The target was cytochrome C554 from Alphaproteobacteria: MKRVATAAAIAAVSIWAAGAASADPAAGREKAAMCQVCHGLDGIGKNPEVPHIAGESEIYLMAQLRAFRSGERQHQQMSIIAQSLSDEDIRDLADYYASIKFEVTVPDY

The starting binder was an antibody Fv, its heavy (H:) and light (L:) chains each numbered sequentially: VH: EVKLEESGGGLVQPGGSLKLSCAASGFTSGVYLMSWVRQTPDKRLELVAATLSGFSNKYYPDSVKGRFTISRDRAKNTLYLQMSSLKSEDTAMYYCTRLDFDYEQLFYYWGQGTLVTVSA VL: DIVMTQSQKFMSTSVGDRVTVTCKASQNINNFLAWYQQKPGQSPKGLIYSASNRASGVPDRFIGSGSGTDFTLTISNVQSGDLAEYFCQQFYKRPYTFGAGTKLELK

Predicted structure:
Amino acid sequence: MKRVATAAAIAAVSIWAAGAASADPAAGREKAAMCQVCHGLDGIGKNPEVPHIAGESEIYLMAQLRAFRSGERQHQQMSIIAQSLSDEDIRDLADYYASIKFEVTVPDY
Amino acid sequence: EVKLEESGGGLVQPGGSLKLSCAASGFTSGVYLMSWVRQTPDKRLELVAATLSGFSNKYYPDSVKGRFTISRDRAKNTLYLQMSSLKSEDTAMYYCTRLDFDYEQLFYYWGQGTLVTVSA
Amino acid sequence: DIVMTQSQKFMSTSVGDRVTVTCKASQNINNFLAWYQQKPGQSPKGLIYSASNRASGVPDRFIGSGSGTDFTLTISNVQSGDLAEYFCQQFYKRPYTFGAGTKLELK
């Protein structure tokens, strides 16, 4: 009986851990394919009014997507798009874009 | 040439079911909202289902929530509207529509519609 | 739900006239508004997005304006082909509701 409880605990932990809401940059990358027209898959905005979001903090990206979804932050396109995103979608997208590494060159003035 | 073409409308009794189809062709990939908009005999327009490309969330207004289901077959470029528990107030012309977010912020593309009549 | 009110159901006009169709939102929707034209027997056609931007192929005699709660579609130099029904739609908050329509008729 004690040996079965140990095996069940391992299986329960595996099932429970498999169901955890851990973000996955690979899943985020697939979802980002729908965002790349404006934000790029590299997170570099495709026009002057679209921000670069490559390497932004995950917390900030999630907060902004939630703000668009709730109406606290408003934009013609992002407000409609964000209203269609689940919490999982927001985590995965934020994880992906936050994982992007970039380098900056500061101009000499 | 971009085109949306609805089918599957018809006459059905109250409590019945229908499945509408919308074949899409000529569209490029991107971020877009697909929807079903109905127009009742008094000409009033109502969005009754919507889905964002690449995402699983679906939207339904309270008037049809629990009775209508939107879905897509990406391989066939076809949008569906499964309607159940139909009521006389569901009688309308049903349009398939598309809003492209990298373009103009309105439903620019409309099919010709398919008529659904719910009558005893 | 955000109620979109088009107070005039019918408007009579003549070719060459200037006509103004109104649309009022029950709350602030900023400029998240579109206008559609529907001719008899046809599906709706997009005219104006973001309150004032003309959709592709729309003549410049169609002028959208307004923000907040009060919006107008002005048609200058009315043509016989402009005799149709005009609907506004808000994109501020789901459900994305429509006005009841304004039918423009020739005198």
């Amino acid at each position: 009986m004690k040996r079965v409880a140990t095996a069940a605990a391992i299986a329960a932990v595996s099932i429970w851990a498999a169901g955890a809401a851990s973000a996955d940059p690979a899943a985020g990358r697939e979802k980002a394919a729908m965002c790349q027209v404006c934000h790029g898959l590299d997170g570099i905005g495709k026009n002057p009014e679209v921000p670069h979001i490559a390497g932004e903090s995950e917390i900030y990206l999630m907060a902004q997507l939630r703000a668009f979804r709730s109406g606290e932050r408003q934009h013609q396109q992002m407000s409609i798009i964000a209203q269609s995103l689940s919490d999982e979608d927001i985590r995965d997208l934020a994880d992906y874009y936050a994982s992007i590494k970039f380098e900056v060159t500061v101009p000499d003035y | 040439e971009v085109k949306l073409e609805e089918s599957g409308g018809g006459l059905v009794q109250p409590g019945g079911s229908l499945k509408l189809s919308c074949a899409a062709s000529g569209f490029t990939s991107g971020v877009y909202l697909m929807s079903w908009v109905r127009q009742t005999p008094d000409k009033r327009l109502e969005l009754v289902a919507a889905t964002l490309s690449g995402f699983s969330n679906k939207y339904y207004p309270d008037s049809v929530k629990g009775r209508f289901t939107i879905s897509r077959d990406r391989a066939k470029n076809t949008l569906y509207l499964q309607m159940s528990s139909l009521k006389s107030e569901d009688t309308a012309m049903y349009y398939c529509t598309r809003l492209d977010f990298d373009y103009e912020q309105l439903f620019y593309y409309w099919g010709q519609g398919t008529l659904v009549t719910v009558s005893a | 739900d955000i109620v979109m009110t088009q107070s005039q159901k019918f408007m009579s006009t003549s070719v060459g006239d200037r006509v103004t169709v109104t649309c009022k939102a029950s709350q602030n929707i900023n400029n998240f508004l579109a206008w559609y034209q529907q001719k008899p027997g046809q599906s709706p056609k997009g005219l104006i997005y973001s309150a004032s931007n003309r959709a592709s192929g729309v003549p410049d005699r169609f002028i959208g304006s307004g923000s907040g709660t009060d919006f107008t579609l002005t048609i200058s130099n009315v043509q016989s082909g402009d005799l149709a029904e005009y609907f506004c739609q808000q994109f501020y908050k789901r459900p994305y509701t429509f006005g009841a329509g304004t039918k423009l008729e020739l005198k």

All structures and binding changes described here were predicted by a computational model, not observed in experiments.

## Candidate 1: H:Leu52Ser

H:Leu52, in CDR-H2, rested against Ser84 in a target helix. For H:Leu52Ser, the model expected binding to fall. The variant could not be placed reliably on the target, so its contacts were unknown. Small, polar serine probably covered the helix less well than leucine. The starting design remained the baseline, the best design so far.

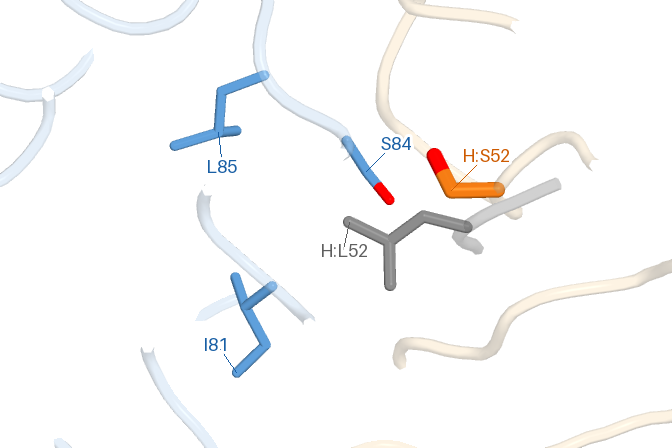
H:Leu52Ser is shown with the old side chain in gray, the new one in orange, and target Ile81, Ser84 and Leu85 in blue. These views use one predicted model apiece and draw its polar contacts as dashes; the description keeps to bonds found in a majority of the models.

## Candidate 2: H:Gly54Pro

H:Gly54, also in CDR-H2, only grazed target Met34. With proline there, the binder was predicted to bind worse, and glycine stayed. No dependable structure emerged. Glycine allows backbone angles that proline forbids, so the mutation may have distorted the loop.

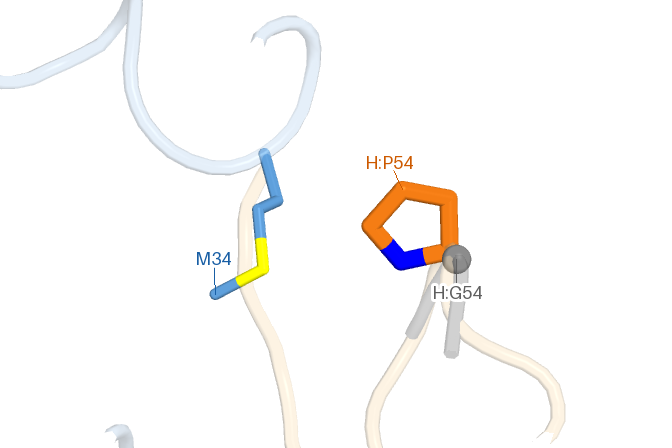
H:Gly54Pro is shown beside target Met34.

## Candidate 3: H:Phe101Gly

In CDR-H3, H:Phe101 lay against target Gln77, Ile80 and Ile81, and its backbone hydrogen-bonded to Gln77. The glycine variant was expected to bind more weakly than the baseline and was dropped. Its position on the target was uncertain, but removing the side chain presumably left the two isoleucines without a hydrophobic partner here.

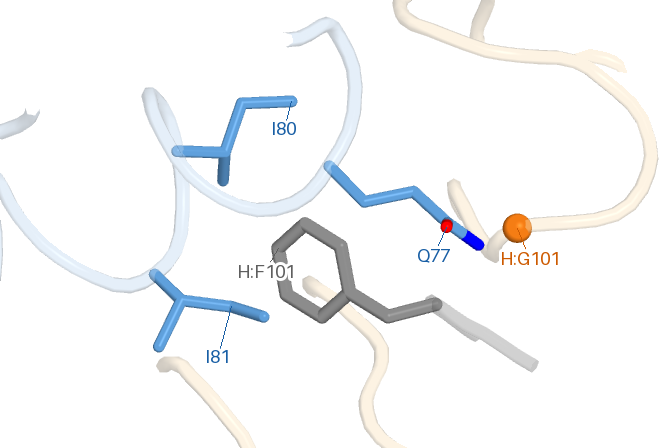
H:Phe101Gly is shown with target Gln77, Ile80 and Ile81.

## Candidate 4: H:Gln105Thr

Further along CDR-H3, H:Gln105 leaned on target Gln77. In the model, H:Gln105Thr strengthened binding, and it entered the baseline. Threonine made only glancing contact with target Gln76, Gln77 and Ile80, so the contacts did not explain the gain. A shorter, beta-branched side chain may have steadied the loop or eased crowding.

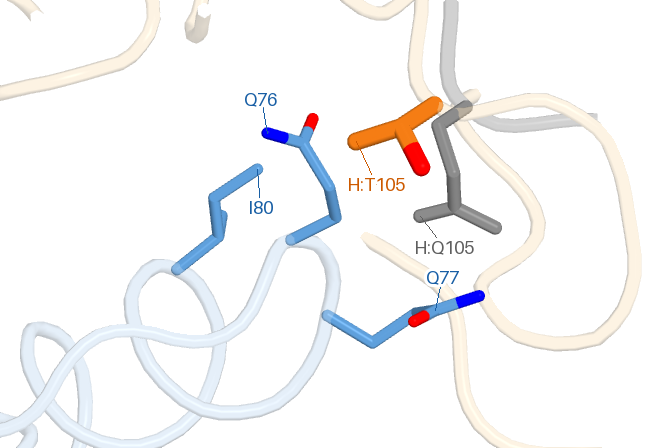
H:Gln105Thr appears with target Gln76, Gln77 and Ile80.

## Candidate 5: H:Gly54Leu

H:Gly54, at the fringe of target Met34, was next replaced by leucine. On this prediction, the mutation would make binding weaker, so it was set aside. The model gave no trustworthy arrangement of the complex. Together with the proline result, this suggested that the position needed glycine's flexibility or small size.

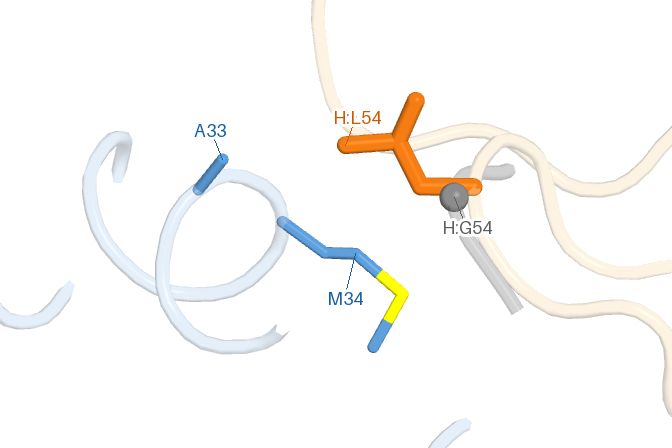
H:Gly54Leu is drawn beside target Ala33 and Met34.

## Candidate 6: H:Asn57Ile

H:Asn57, in CDR-H2, hydrogen-bonded to the backbone of target Ser84 and touched Ser86. For H:Asn57Ile, the model expected binding to fall, and asparagine was kept. The new contacts could not be assigned with confidence. Isoleucine's side chain cannot form hydrogen bonds, so it probably left a polar group of the target backbone unpaired.

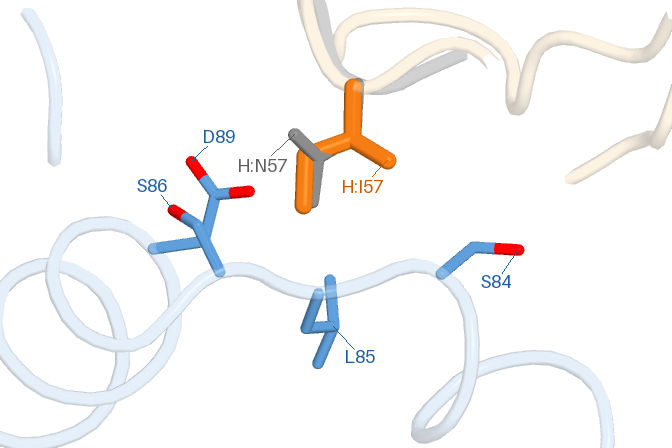
H:Asn57Ile is shown with target Ser84, Leu85, Ser86 and Asp89.

## Candidate 7: L:Phe91Gly

In CDR-L3, the ring of L:Phe91 sat against target Ile80. With glycine in its place, the binder was predicted to bind far worse, and the baseline stood. No reliable pose was found. Deleting the ring likely opened a cavity beside Ile80 and may also have loosened the loop.

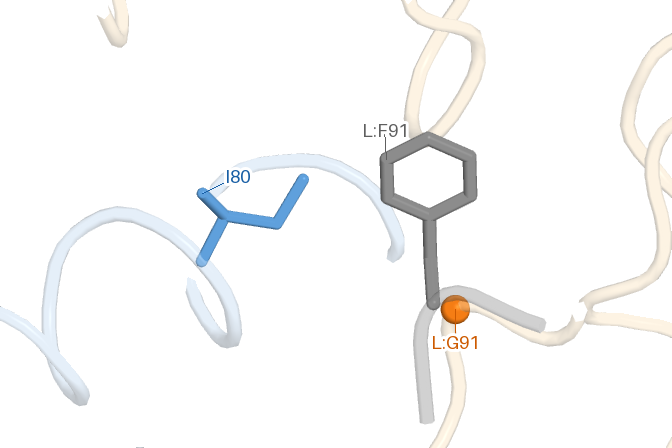
L:Phe91Gly is drawn next to target Ile80.

## Candidate 8: L:Phe91Tyr

L:Phe91Tyr added a hydroxyl to the same ring beside target Ile80. This variant was expected to bind more tightly than the baseline, and replaced it. Tyrosine kept the Ile80 contact while also touching target Gln76 and hydrogen-bonding to it. Elsewhere, the backbone of H:Tyr103 gained a hydrogen bond to target Gln77, and that of L:Arg94 lost one to target Gln83. The likely advantage was that one side chain now served both a hydrophobic and a polar neighbor.

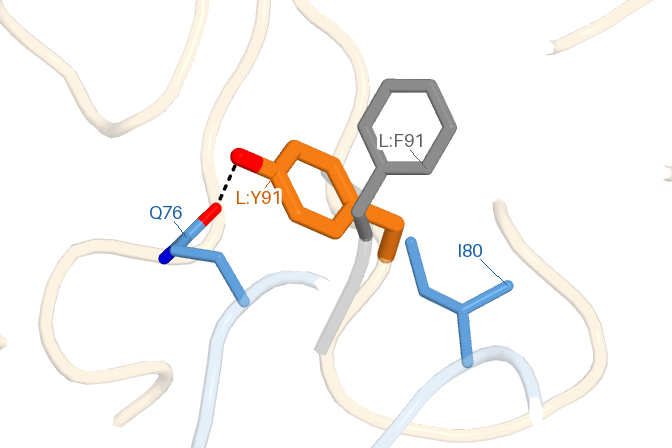
L:Phe91Tyr appears with target Gln76 and Ile80.

## Candidate 9: L:Tyr91Thr

The new L:Tyr91, spanning target Gln76 and Ile80, was changed to threonine. In the model, this weakened binding greatly, so tyrosine stayed. Threonine lost Gln76 and scarcely reached Ile80. The backbone hydrogen bond to target Gln77 moved from H:Tyr103 to H:Phe101, while H:Glu104 settled against target Gln76 and L:Tyr92 against target Gln74. These shifts apparently could not compensate for a side chain too short to carry its hydroxyl to Gln76.

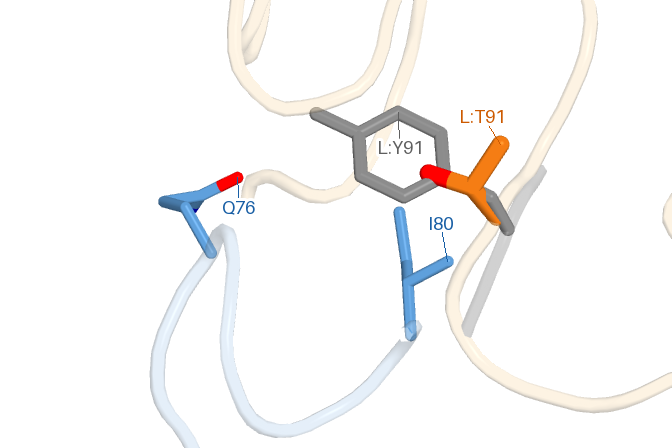
L:Tyr91Thr is shown with target Gln76 and Ile80.

## Candidate 10: L:Tyr92Leu

Neighboring L:Tyr92 hydrogen-bonded to target Gln74 through its side chain and to target Gln83 through its backbone. On this prediction, L:Tyr92Leu would make binding stronger, and it was carried forward. Leucine exchanged the Gln74 hydrogen bond for packing and kept the backbone bond, while the L:Arg94 backbone regained its own bond to Gln83. The tyrosine's bond may have been worth little in competition with water, and the smaller leucine perhaps let CDR-L3 sit more favorably.

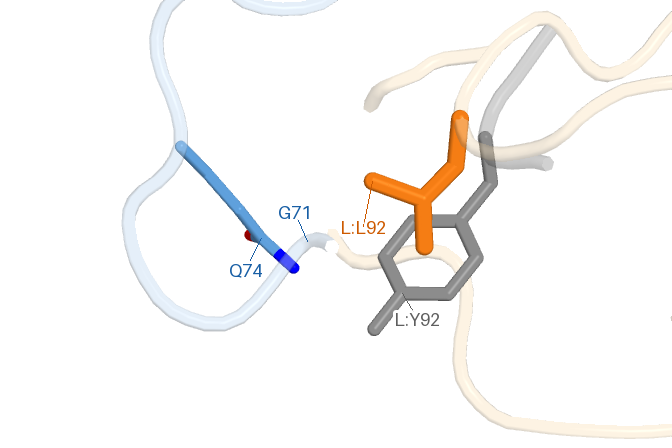
L:Tyr92Leu is drawn with target Gly71 and Gln74.

## Candidate 11: L:Asn31Asp

L:Asn31, in CDR-L1, formed a hydrogen bond with target Gln76. For L:Asn31Asp, the model expected binding to stay about the same, and the baseline kept asparagine. Aspartate preserved the bond. Both residues are similar in size and can accept a hydrogen bond from glutamine, so the added charge seemed to matter little.

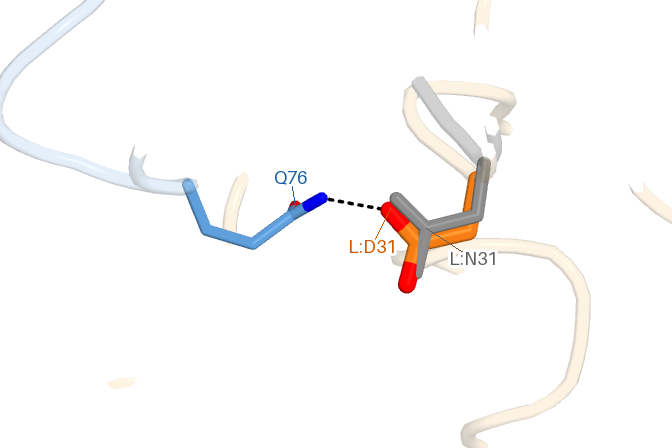
L:Asn31Asp appears beside target Gln76.

## Candidate 12: H:Phe101Ile

H:Phe101 still covered target Gln77, Ile80 and Ile81. With isoleucine there, the binder was predicted to bind better, and the mutation joined the baseline. Isoleucine touched the same residues, so the contacts alone did not account for the improvement. Read alongside the glycine variant, the result suggested a need for hydrophobic bulk, with a branched aliphatic group perhaps fitting the helix better than a flat ring.

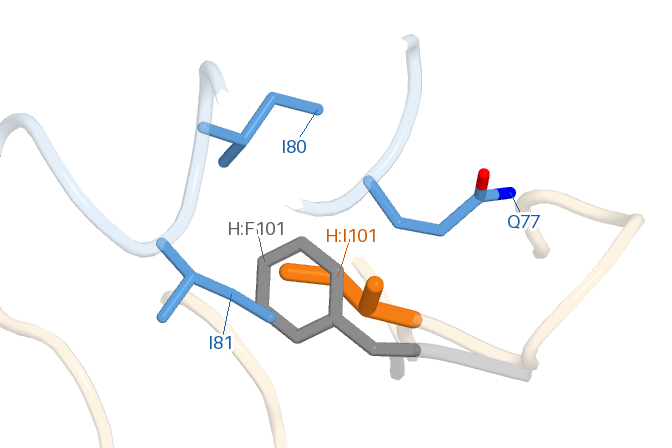
H:Phe101Ile is shown with target Gln77, Ile80 and Ile81.

## Candidate 13: L:Tyr91Lys

L:Tyr91 hydrogen-bonded to target Gln76 and lay against both it and Ile80. The lysine variant was expected to bind more weakly than the baseline and was not retained. Lysine lost Gln76 and merely brushed Ile80. L:Phe32 also lost contact with target Ser79, and L:Arg94 its hydrogen bond to target Ser84. Although long, a flexible, charged side chain probably could not fill the space as a rigid ring did.

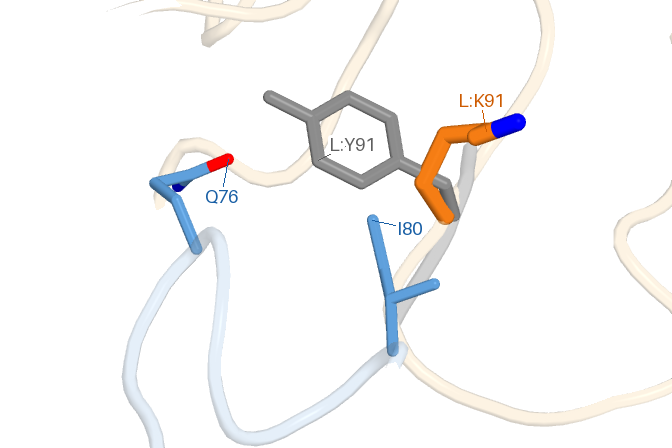
L:Tyr91Lys is drawn with target Gln76 and Ile80.

## Candidate 14: L:Phe32Pro

L:Phe32, in CDR-L1, stretched across target Gln74, His75, Gln76 and Ser79. L:Phe32Pro sharply weakened computed binding and was discarded. Proline made no persistent contact with the target. Target Gln76 also lost its hydrogen bond with L:Asn31 and its packing against L:Ser50 and L:Tyr91, although H:Leu106 now reached it and H:Val31 reached target Val37. Removing the ring while constraining the backbone likely disrupted the light chain's hold on this target loop.

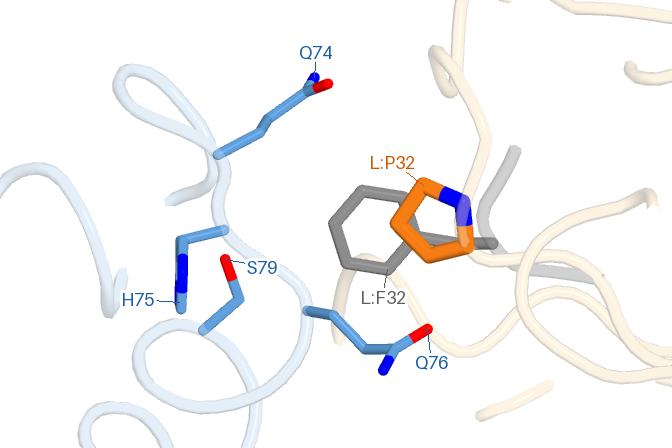
L:Phe32Pro appears with target Gln74, His75, Gln76 and Ser79.

## Candidate 15: H:Tyr103Asp

H:Tyr103, in CDR-H3, rested on the target loop residues Asn47 and Val50. On this prediction, H:Tyr103Asp would make binding weaker, so the baseline was unchanged. Aspartate hydrogen-bonded to Asn47 but gave up the packing, while H:Leu106 gained contact with target Gln77. The new bond probably did not repay the loss of a broad ring over nonpolar Val50.

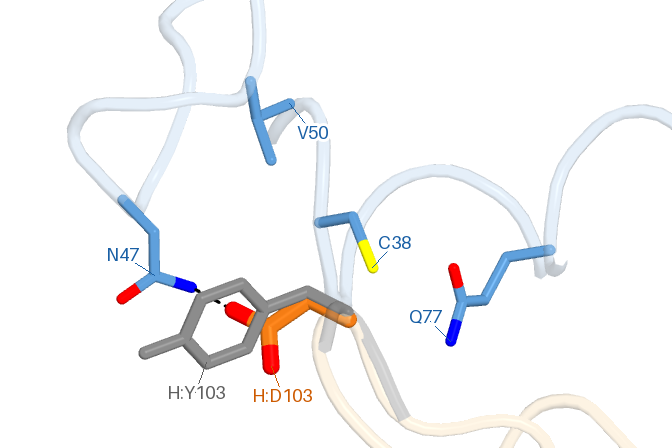
H:Tyr103Asp is shown with target Cys38, Asn47, Val50 and Gln77.

## Candidate 16: L:Arg94Lys

In CDR-L3, L:Arg94 lay along target Gln83 and bonded to it through its own backbone, while its side chain hydrogen-bonded to the Gln83 backbone and to target Ser84. For L:Arg94Lys, the model expected binding to hold roughly steady, and arginine remained. Lysine kept its own backbone bond and the Ser84 bond. The other Gln83 contacts disappeared, as did a hydrogen bond from L:Tyr96 to Gln83, suggesting that they contributed little overall.

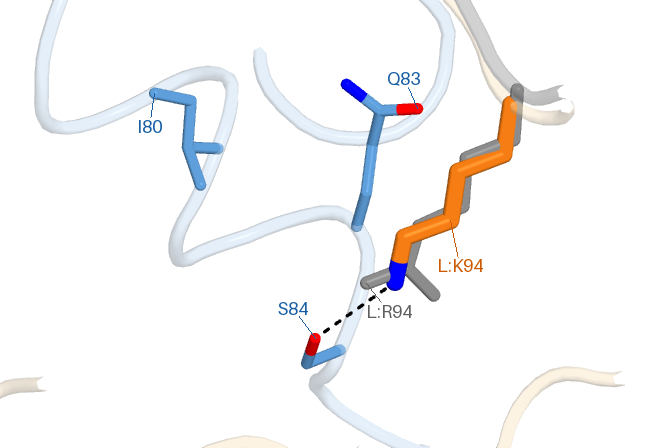
L:Arg94Lys is drawn with target Ile80, Gln83 and Ser84.

## Candidate 17: L:Ser50Leu

L:Ser50, in CDR-L2, both touched and hydrogen-bonded to target Gln76. With leucine there, the binder was predicted to bind far worse, and serine was kept. Leucine still touched Gln76 but offered no hydrogen bond. L:Asn31 and L:Tyr91 lost their bonds to it too, and L:Tyr91 no longer packed against it. The bulkier, nonpolar side chain probably pushed the glutamine away from its polar partners.

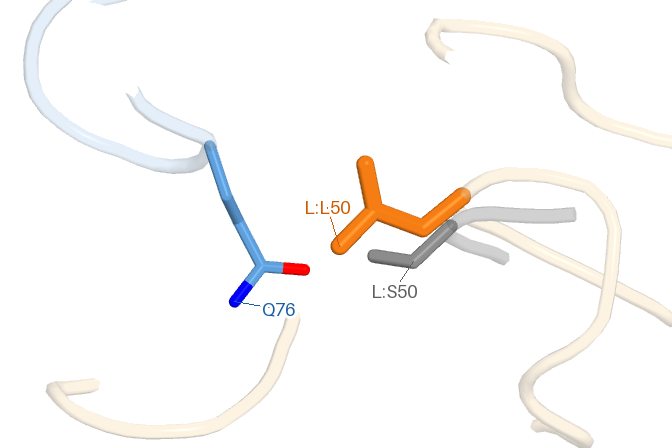
L:Ser50Leu appears beside target Gln76.

## The resulting design

The best design overall was candidate 12, which carried H:Phe101Ile/H:Gln105Thr/L:Phe91Tyr/L:Tyr92Leu. It was predicted to bind far better than the starting design, and its interface was modelled with confidence.

Its sequence was: VH: EVKLEESGGGLVQPGGSLKLSCAASGFTSGVYLMSWVRQTPDKRLELVAATLSGFSNKYYPDSVKGRFTISRDRAKNTLYLQMSSLKSEDTAMYYCTRLDIDYETLFYYWGQGTLVTVSA VL: DIVMTQSQKFMSTSVGDRVTVTCKASQNINNFLAWYQQKPGQSPKGLIYSASNRASGVPDRFIGSGSGTDFTLTISNVQSGDLAEYFCQQYLKRPYTFGAGTKLELK

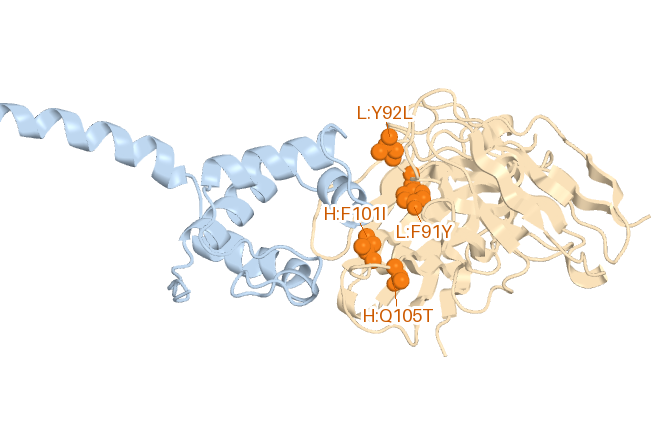
The whole final complex is shown with the target in pale blue, the binder in pale orange, and the side chains that differ from the start as orange spheres.

## What this target wants from a binder

Above all, the predictions favored a close fit around target Gln76 and Ile80. The largest predicted losses came at the light-chain positions serving them, where the preferred residues were small, polar L:Ser50, broad, aromatic L:Phe32, and L:Tyr91, whose ring and hydroxyl linked the two. Nearby, leucine was favored over tyrosine at L:92, opposite target Gln74. Conservative exchanges were tolerated at L:31 (asparagine or aspartate) and L:94 (arginine or lysine).

In the heavy chain, the predictions favored hydrophobic cover for the target helix, with H:Ile101 on Ile80 and Ile81 and H:Leu52 on Ile81 and Ser84. They also preferred compact H:Thr105, the ring of H:Tyr103 over target Asn47 and Val50, and the amide of H:Asn57 at the target's Ser84 backbone. H:Phe55 lay against target Lys31, Met34, Leu85, Asp89 and Leu93, but was never mutated, so its importance went untested.

The model disfavored replacing H:Gly54 with proline or leucine, trading interface rings for small or charged residues or proline, and putting nonpolar bulk in place of the hydrogen bonds at L:Ser50 and H:Asn57. It favored binders that kept the target's isoleucines covered and its Gln76 supplied with polar partners.